# A helical minibinder against IS4 transposase

The starting design is a 92-residue minibinder that lays its third helix across a largely hydrophobic, helical surface of IS4 transposase from Acholeplasma laidlawii.

Target sequence: MFMNEDRLKDEFILSTLNDFVPEEHLVRNITKWVDFSFIYDLTKPYYSDKGRPAIDPLVLFKIPIIKSLFGISSIQRTCEEIHVNVAYRWFINLPFSEKIPDHSTYSKNYTQRFYQTDIYHQIFTNVLNQIIKLLCY

Starting design: SEEFLEKVEKAEEENDNEALFELALDRMEEKLESADDDDEDDEEGERIAQLIYFLFLIYGFFNGKDNPGFSKKFKKLYKAVRKRLKKKKKKK

Backbone model:
Amino acid sequence: MFMNEDRLKDEFILSTLNDFVPEEHLVRNITKWVDFSFIYDLTKPYYSDKGRPAIDPLVLFKIPIIKSLFGISSIQRTCEEIHVNVAYRWFINLPFSEKIPDHSTYSKNYTQRFYQTDIYHQIFTNVLNQIIKLLCY
Amino acid sequence: SEEFLEKVEKAEEENDNEALFELALDRMEEKLESADDDDEDDEEGERIAQLIYFLFLIYGFFNGKDNPGFSKKFKKLYKAVRKRLKKKKKKK
């Protein structure tokens, strides 16, 4: 008997995140339009040089971008969706071997590290300037 | 285009992000209006529509609802873009 509803759930495949994300996917287009690496320079003053590991700031700030782009109702829901979504993992550069930070860790970073800073406005301004260059040239 | 670049440079010198944003929206609307409705290979029109969508959504998150004037202009442009896309679908 070869009818088993669950047998394909244990299938192994050898592939990369890049292979699973279609070329026309919105996250690929956004990555072509905007270089997010500027976020490392903006956030560097808020991180220590030593001590326990912190969340990658690109991951931290791309979570709300995914939430907005795909109409997800909350940050907690967004983290749950990223956990199982190859395109979202690809967009935030999160390997299959790593877990997305839970909602409480995200909220702590948002409320304690960046709350009274101008960082969010600076991120938007930089993204806008990059898009303006695309529109000029 | 020289007028657009002049306005962008002035807004950058004055650090006027609201002016930069309005210029970007005006330029994107201009490019979208020149797009060929019937051309499947009209990648520029599709790119501009996606850029407007992207800016609309991240503006709300990164600048917050507490800037209602900026948000009102976004909503107006978003409604205009959606109206054009609906009109485009009905023609086809």

Along helix 3, binder Leu51 and Phe54 lie near target Ile30, Trp33 and Ile131, while binder Leu55, Ile58 and Phe62 gather around target Phe124. Helices 1 and 2 cover the target's C-terminal stretch, including Ile132, Leu135 and Cys136. All structures and outcomes here come from computation, and none has been checked by experiment.

## Helices 2 and 3 against the target

What happens with Phe54Ile and Asn63Lys, both in helix 3? Predicted affinity is lower. Isoleucine meets target Leu26, Ile30 and Trp33 but misses Val127 and Ile131, which the ring reaches, while lysine keeps the contact with target Phe124. Shorter reach at position 54 is a plausible cause, though the two substitutions cannot be separated.

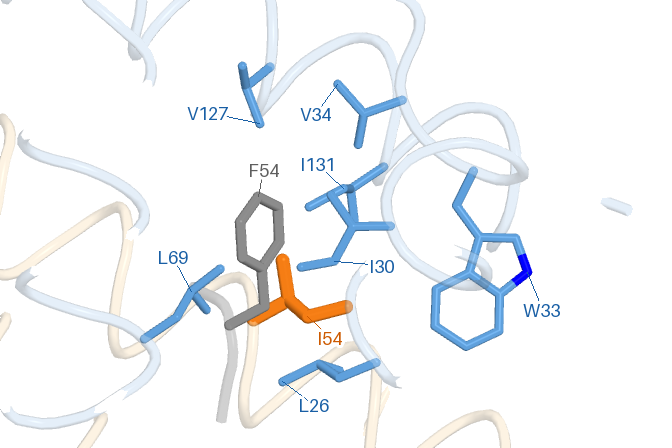
Phe54Ile near target Ile30, Val127 and Ile131, with the old side chain gray, the new one orange and target residues blue. Only one of the repeated predictions is pictured each time, with dashes for its possible hydrogen bonds; the text counts only contacts that most of the models share.

How does the design fare with Ala24Arg in helix 2 and Gln50Ser in helix 3? The pair is predicted to be tolerated, and the starting design remains the running best. Arginine extends along target Leu128 and Ile132, which alanine only grazes, and hydrogen-bonds to Asn129. Serine keeps target Trp33 but loses Leu26 and a hydrogen bond to Asn29. Gains and losses may cancel.

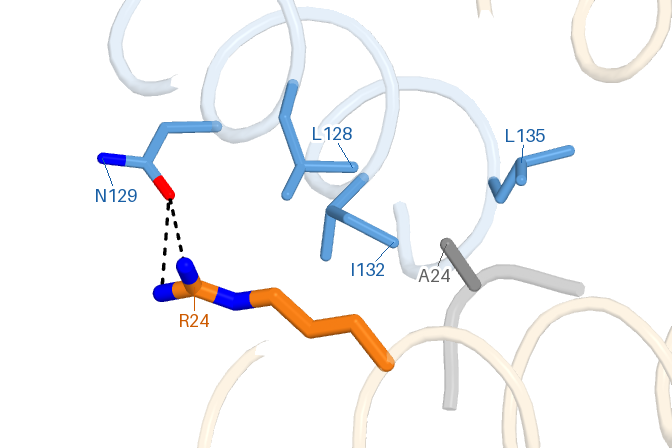
Ala24Arg beside target Leu128, Asn129 and Ile132.

What about Ala24Lys with Phe62Met? This design is a poorer predicted binder. Lysine bonds to target Asn129 much as arginine does. Methionine retains target Tyr120 and Phe124 but gives up Ile65 and Ile123, suggesting that a flexible chain fills this pocket less well than a ring.

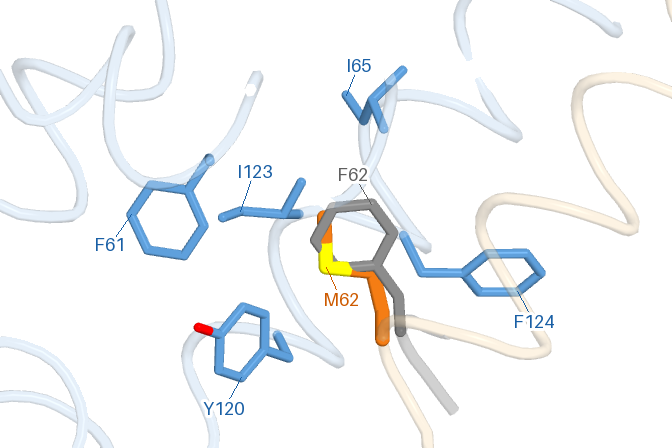
Phe62Met among target Ile65, Tyr120, Ile123 and Phe124.

What follows from Leu20Val in helix 2 together with Gln50Ile? Predicted affinity is higher, and this design becomes the running best. Valine withdraws from target Ile132, while isoleucine stays against target Trp33 without glutamine's hydrogen bond. Elsewhere, binder Phe54 gains target Phe36 and Ile65. A nonpolar neighbour may suit Trp33 and help helix 3 settle, but neither substitution can take sole credit.

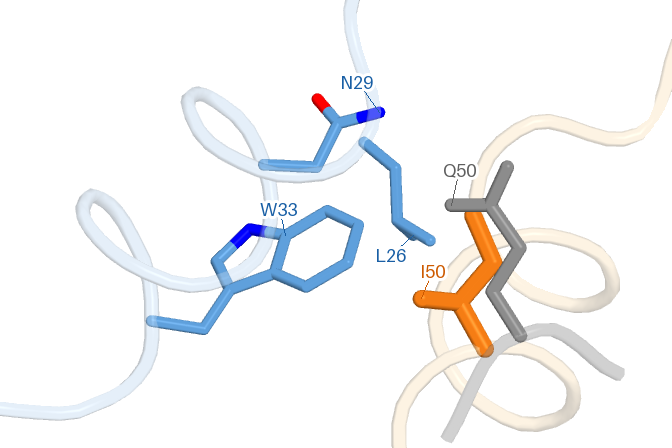
Gln50Ile beside target Leu26, Asn29 and Trp33.

How do Ala24Ser and Arg47Pro affect the running best? They are predicted to be severely damaging. Beforehand, alanine touches target Ile132 and arginine lies against target Trp33; afterwards, the binder cannot be placed reliably, so there are no contacts to compare. Proline lacks a backbone amide hydrogen and may disrupt helix 3.

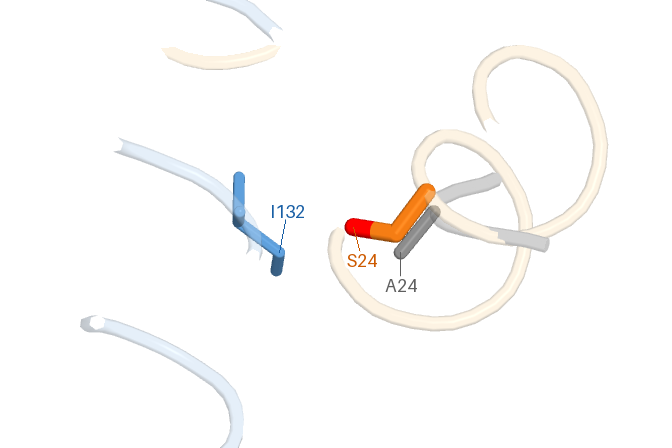
Ala24Ser with target Ile132.

## Along the face of helix 3

What is the effect of Arg47Lys with Phe62Trp? Predicted affinity is lower. Lysine preserves the contact with target Trp33. Tryptophan stays by target Tyr120 and Ile123 but loses Ile65, Phe124 and a backbone hydrogen bond with His121. The larger ring may fit awkwardly here, although the lysine could also be responsible.

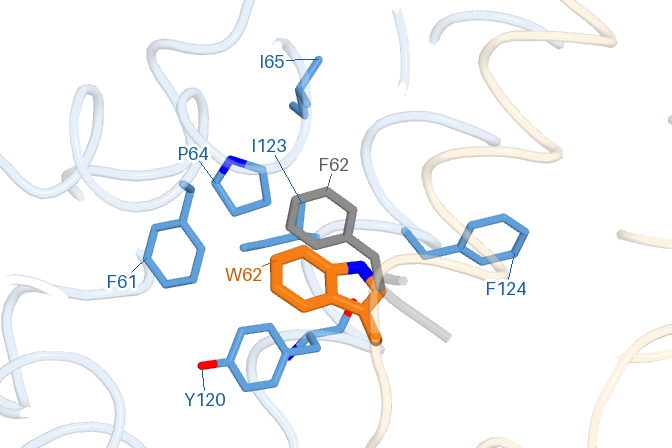
Phe62Trp among target Ile65, Tyr120, Ile123 and Phe124.

How does a design with Leu51Val and Asn63Tyr compare? It is a poorer predicted binder. Valine keeps target Trp33, Ile131 and Leu135 but falls short of Leu134. Tyrosine rests against target His121 instead of hydrogen-bonding to it, and leaves Phe124. Either loss could matter, as could the rearranged contacts of binder Phe54.

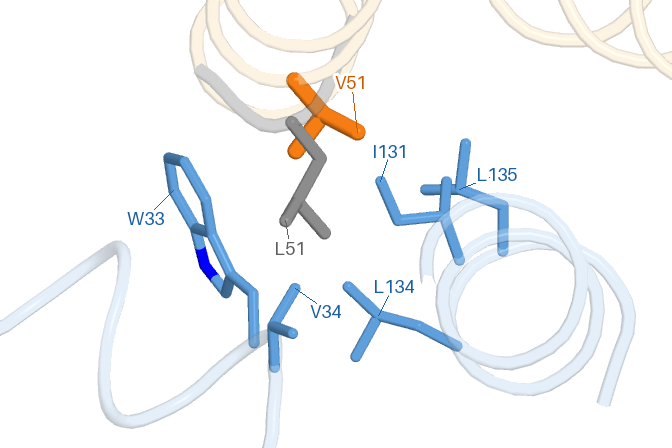
Leu51Val near target Trp33, Ile131, Leu134 and Leu135.

What do Asp39Glu in a loop and Phe61Asn in helix 3 bring? They are predicted to be advantageous, and both join the running best. Position 39 has no lasting target contact either way. At binder position 61, a ring touching target Pro64 and Tyr120 gives way to an amide that hydrogen-bonds to Ser68 and the Pro64 backbone. This edge of the site seems to welcome a polar group, though a contribution from the loop cannot be excluded.

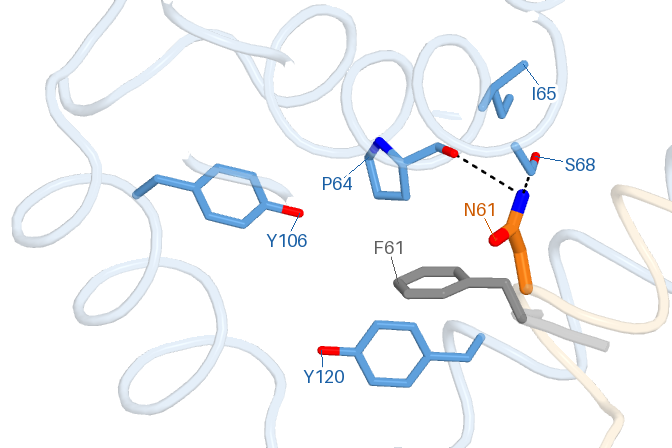
Binder Phe61Asn near target Pro64, Ser68 and Tyr120.

What does Leu57His do on its own? It gives a better predicted binder and is carried forward. Histidine keeps leucine's contacts with target Ser68 and Leu69 and adds hydrogen bonds to the side chain and backbone of Ser68. The gain belongs to this substitution, probably because the imidazole ring can both cover the surface and pair with its polar groups.

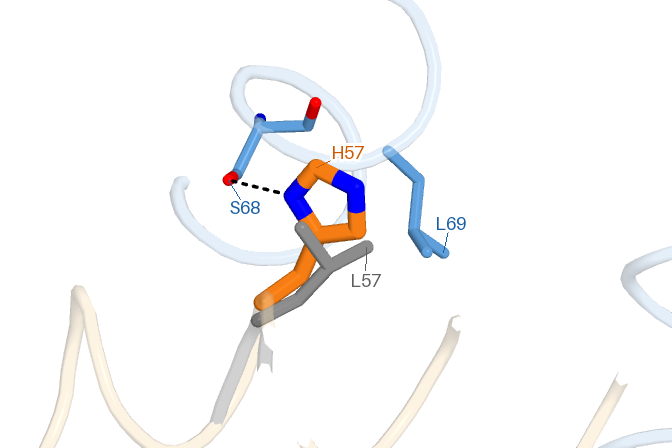
Leu57His beside target Ser68 and Leu69.

What happens when Leu55Ala accompanies Ala80Glu in helix 4? Predicted affinity is far lower. Leucine spans target Phe124, Leu128 and Ile131, whereas alanine reaches only Ile131. Position 80 has no persistent target contact before or after. A gap in the hydrophobic centre is the likelier cause, but this pair alone cannot establish that.

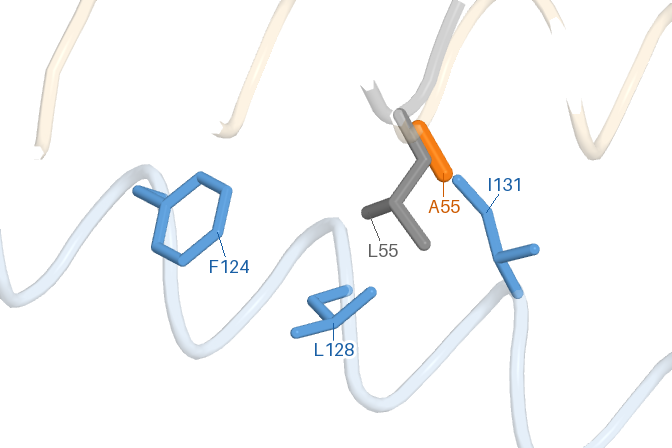
Leu55Ala facing target Phe124, Leu128 and Ile131.

How does Leu51Val fare alongside His57Val? The result is a much poorer predicted binder. Binder Val51 keeps target Trp33 but loses Ile131 and Leu134. Binder Val57 touches target Ile65, Ser68 and Leu69 without histidine's hydrogen bonds. Both losses may contribute, and valine's modest tendency to form helices could add to the cost.

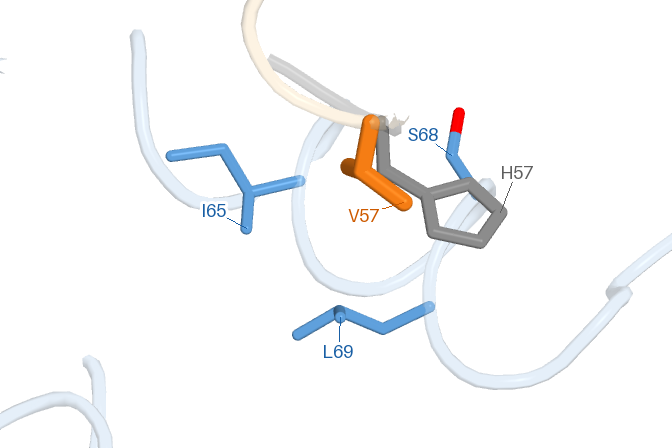
His57Val beside target Ile65, Ser68 and Leu69.

What comes of the neighbouring substitutions Arg47Val and Ile48Tyr? They are predicted to be damaging. Valine still meets target Trp33, and tyrosine makes fuller contact with target Leu135, so these local contacts do not explain the result. The cost may be indirect: binder Lys31, Ile50 and Leu51 lose target Leu135, Trp33 and Leu134, respectively.

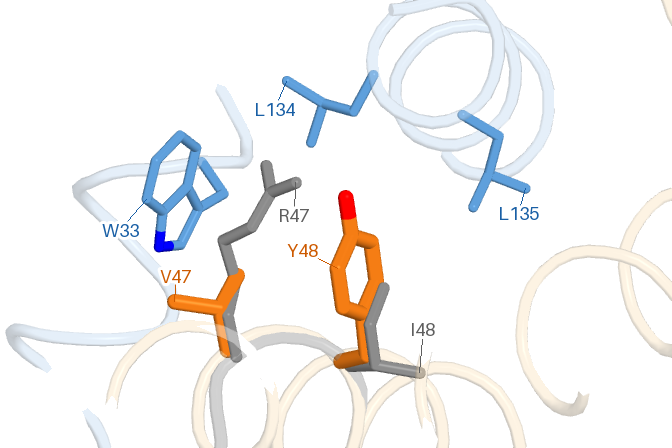
Arg47Val and Ile48Tyr near target Trp33, Leu134 and Leu135.

## Around target Pro64, Tyr120 and Phe124

What does Phe62Trp do alone? Predicted affinity is about unchanged, and phenylalanine stays. Tryptophan keeps target Tyr120 and trades Phe61, Ile65, Ile123 and Phe124 for packing against His121 and a hydrogen bond to Asp118, which may compensate. The earlier decline with tryptophan could therefore reflect Arg47Lys or the different surrounding sequence.

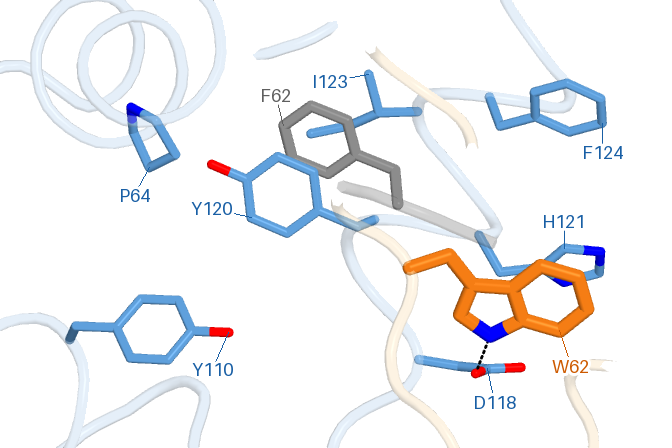
Phe62Trp near target Asp118, Tyr120 and His121.

What about Ser1Ala at the binder's N-terminus with Asn61Asp? The pair is predicted to be tolerated but is not kept. Alanine loses serine's hydrogen bond to the backbone of target Cys136, and aspartate only brushes target Pro64 and Tyr120. In the running best, binder Asn61 now simply rests against Pro64, so its earlier hydrogen bonds seem dispensable.

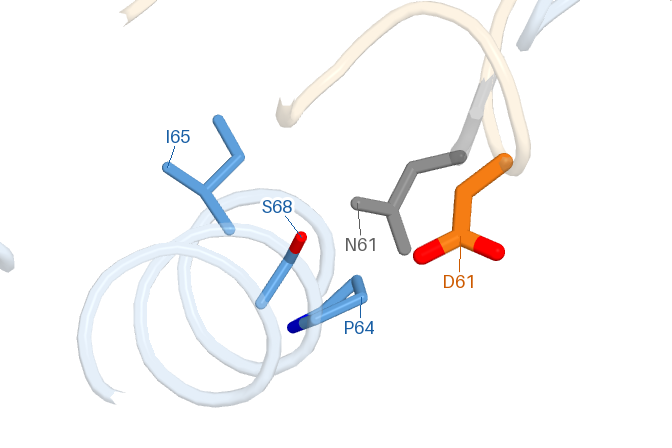
Asn61Asp near target Pro64, Ile65 and Ser68.

How does Lys65Arg, in the loop after helix 3, affect the design? Predicted affinity stays much the same, and the running best stands. Lysine has no settled target partner, while arginine hydrogen-bonds to the backbone of target Thr117. Such a bond may gain little over bonding to water, or be offset by binder Leu55 losing target Phe124.

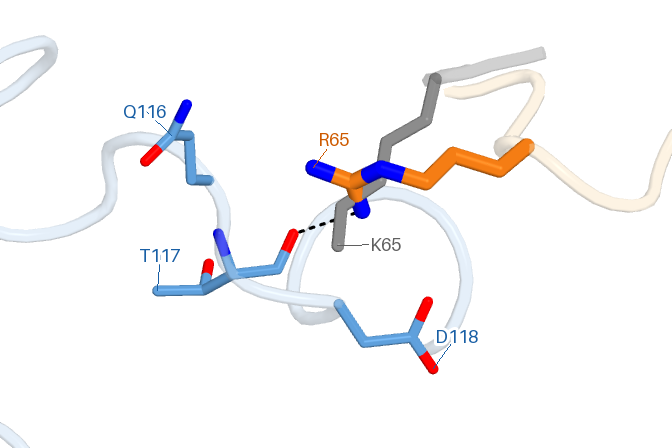
Lys65Arg near target Gln116, Thr117 and Asp118.

What is the effect of Leu55Ala by itself? It is predicted to be strongly damaging. Alanine again keeps target Ile131 and loses Phe124 and Leu128, and the binder shifts on the target. This substitution thus suffices for a large decline without Ala80Glu, suggesting that leucine anchors helix 3.

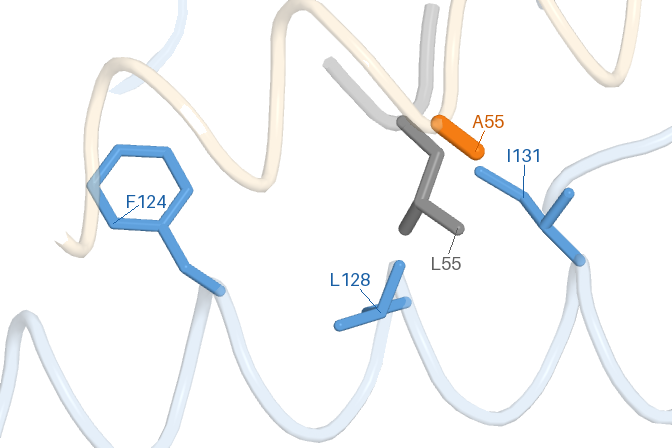
Leu55Ala with target Phe124, Leu128 and Ile131.

## The whole interface

The best design overall carries Leu20Val, Asp39Glu, Gln50Ile, Leu57His and Phe61Asn. It is a far better predicted binder than the start, with a confidently modelled interface.

Final design: SEEFLEKVEKAEEENDNEAVFELALDRMEEKLESADDDEEDDEEGERIAILIYFLFHIYGNFNGKDNPGFSKKFKKLYKAVRKRLKKKKKKK

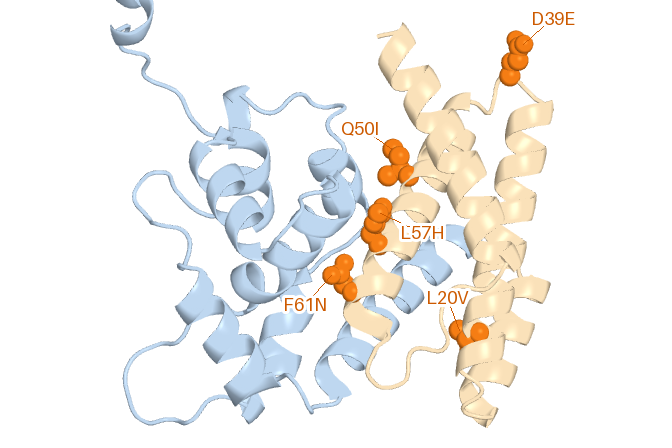
The final complex, with the target pale blue, the binder pale orange and side chains that differ from the start as orange spheres.

The predictions favor a helix with a substantial hydrophobic centre and a polar edge. The clearest evidence supports binder Leu55 against target Phe124, Leu128 and Ile131, and binder His57 hydrogen-bonding to target Ser68. Binder position 62 accepts either phenylalanine or, in the final background, tryptophan beside target Tyr120.

Paired substitutions give more tentative support to the binder's nonpolar Ile50 beside target Trp33, to the full reach of binder Leu51 and Phe54, and to a small polar residue at binder position 61. Extra hydrogen bonds from binder positions 24 and 65 bring no evident predicted gain. Above all, the predictions favor avoiding alanine at 55 and, less certainly, proline at 47, valine at 51 or 57, and methionine at 62.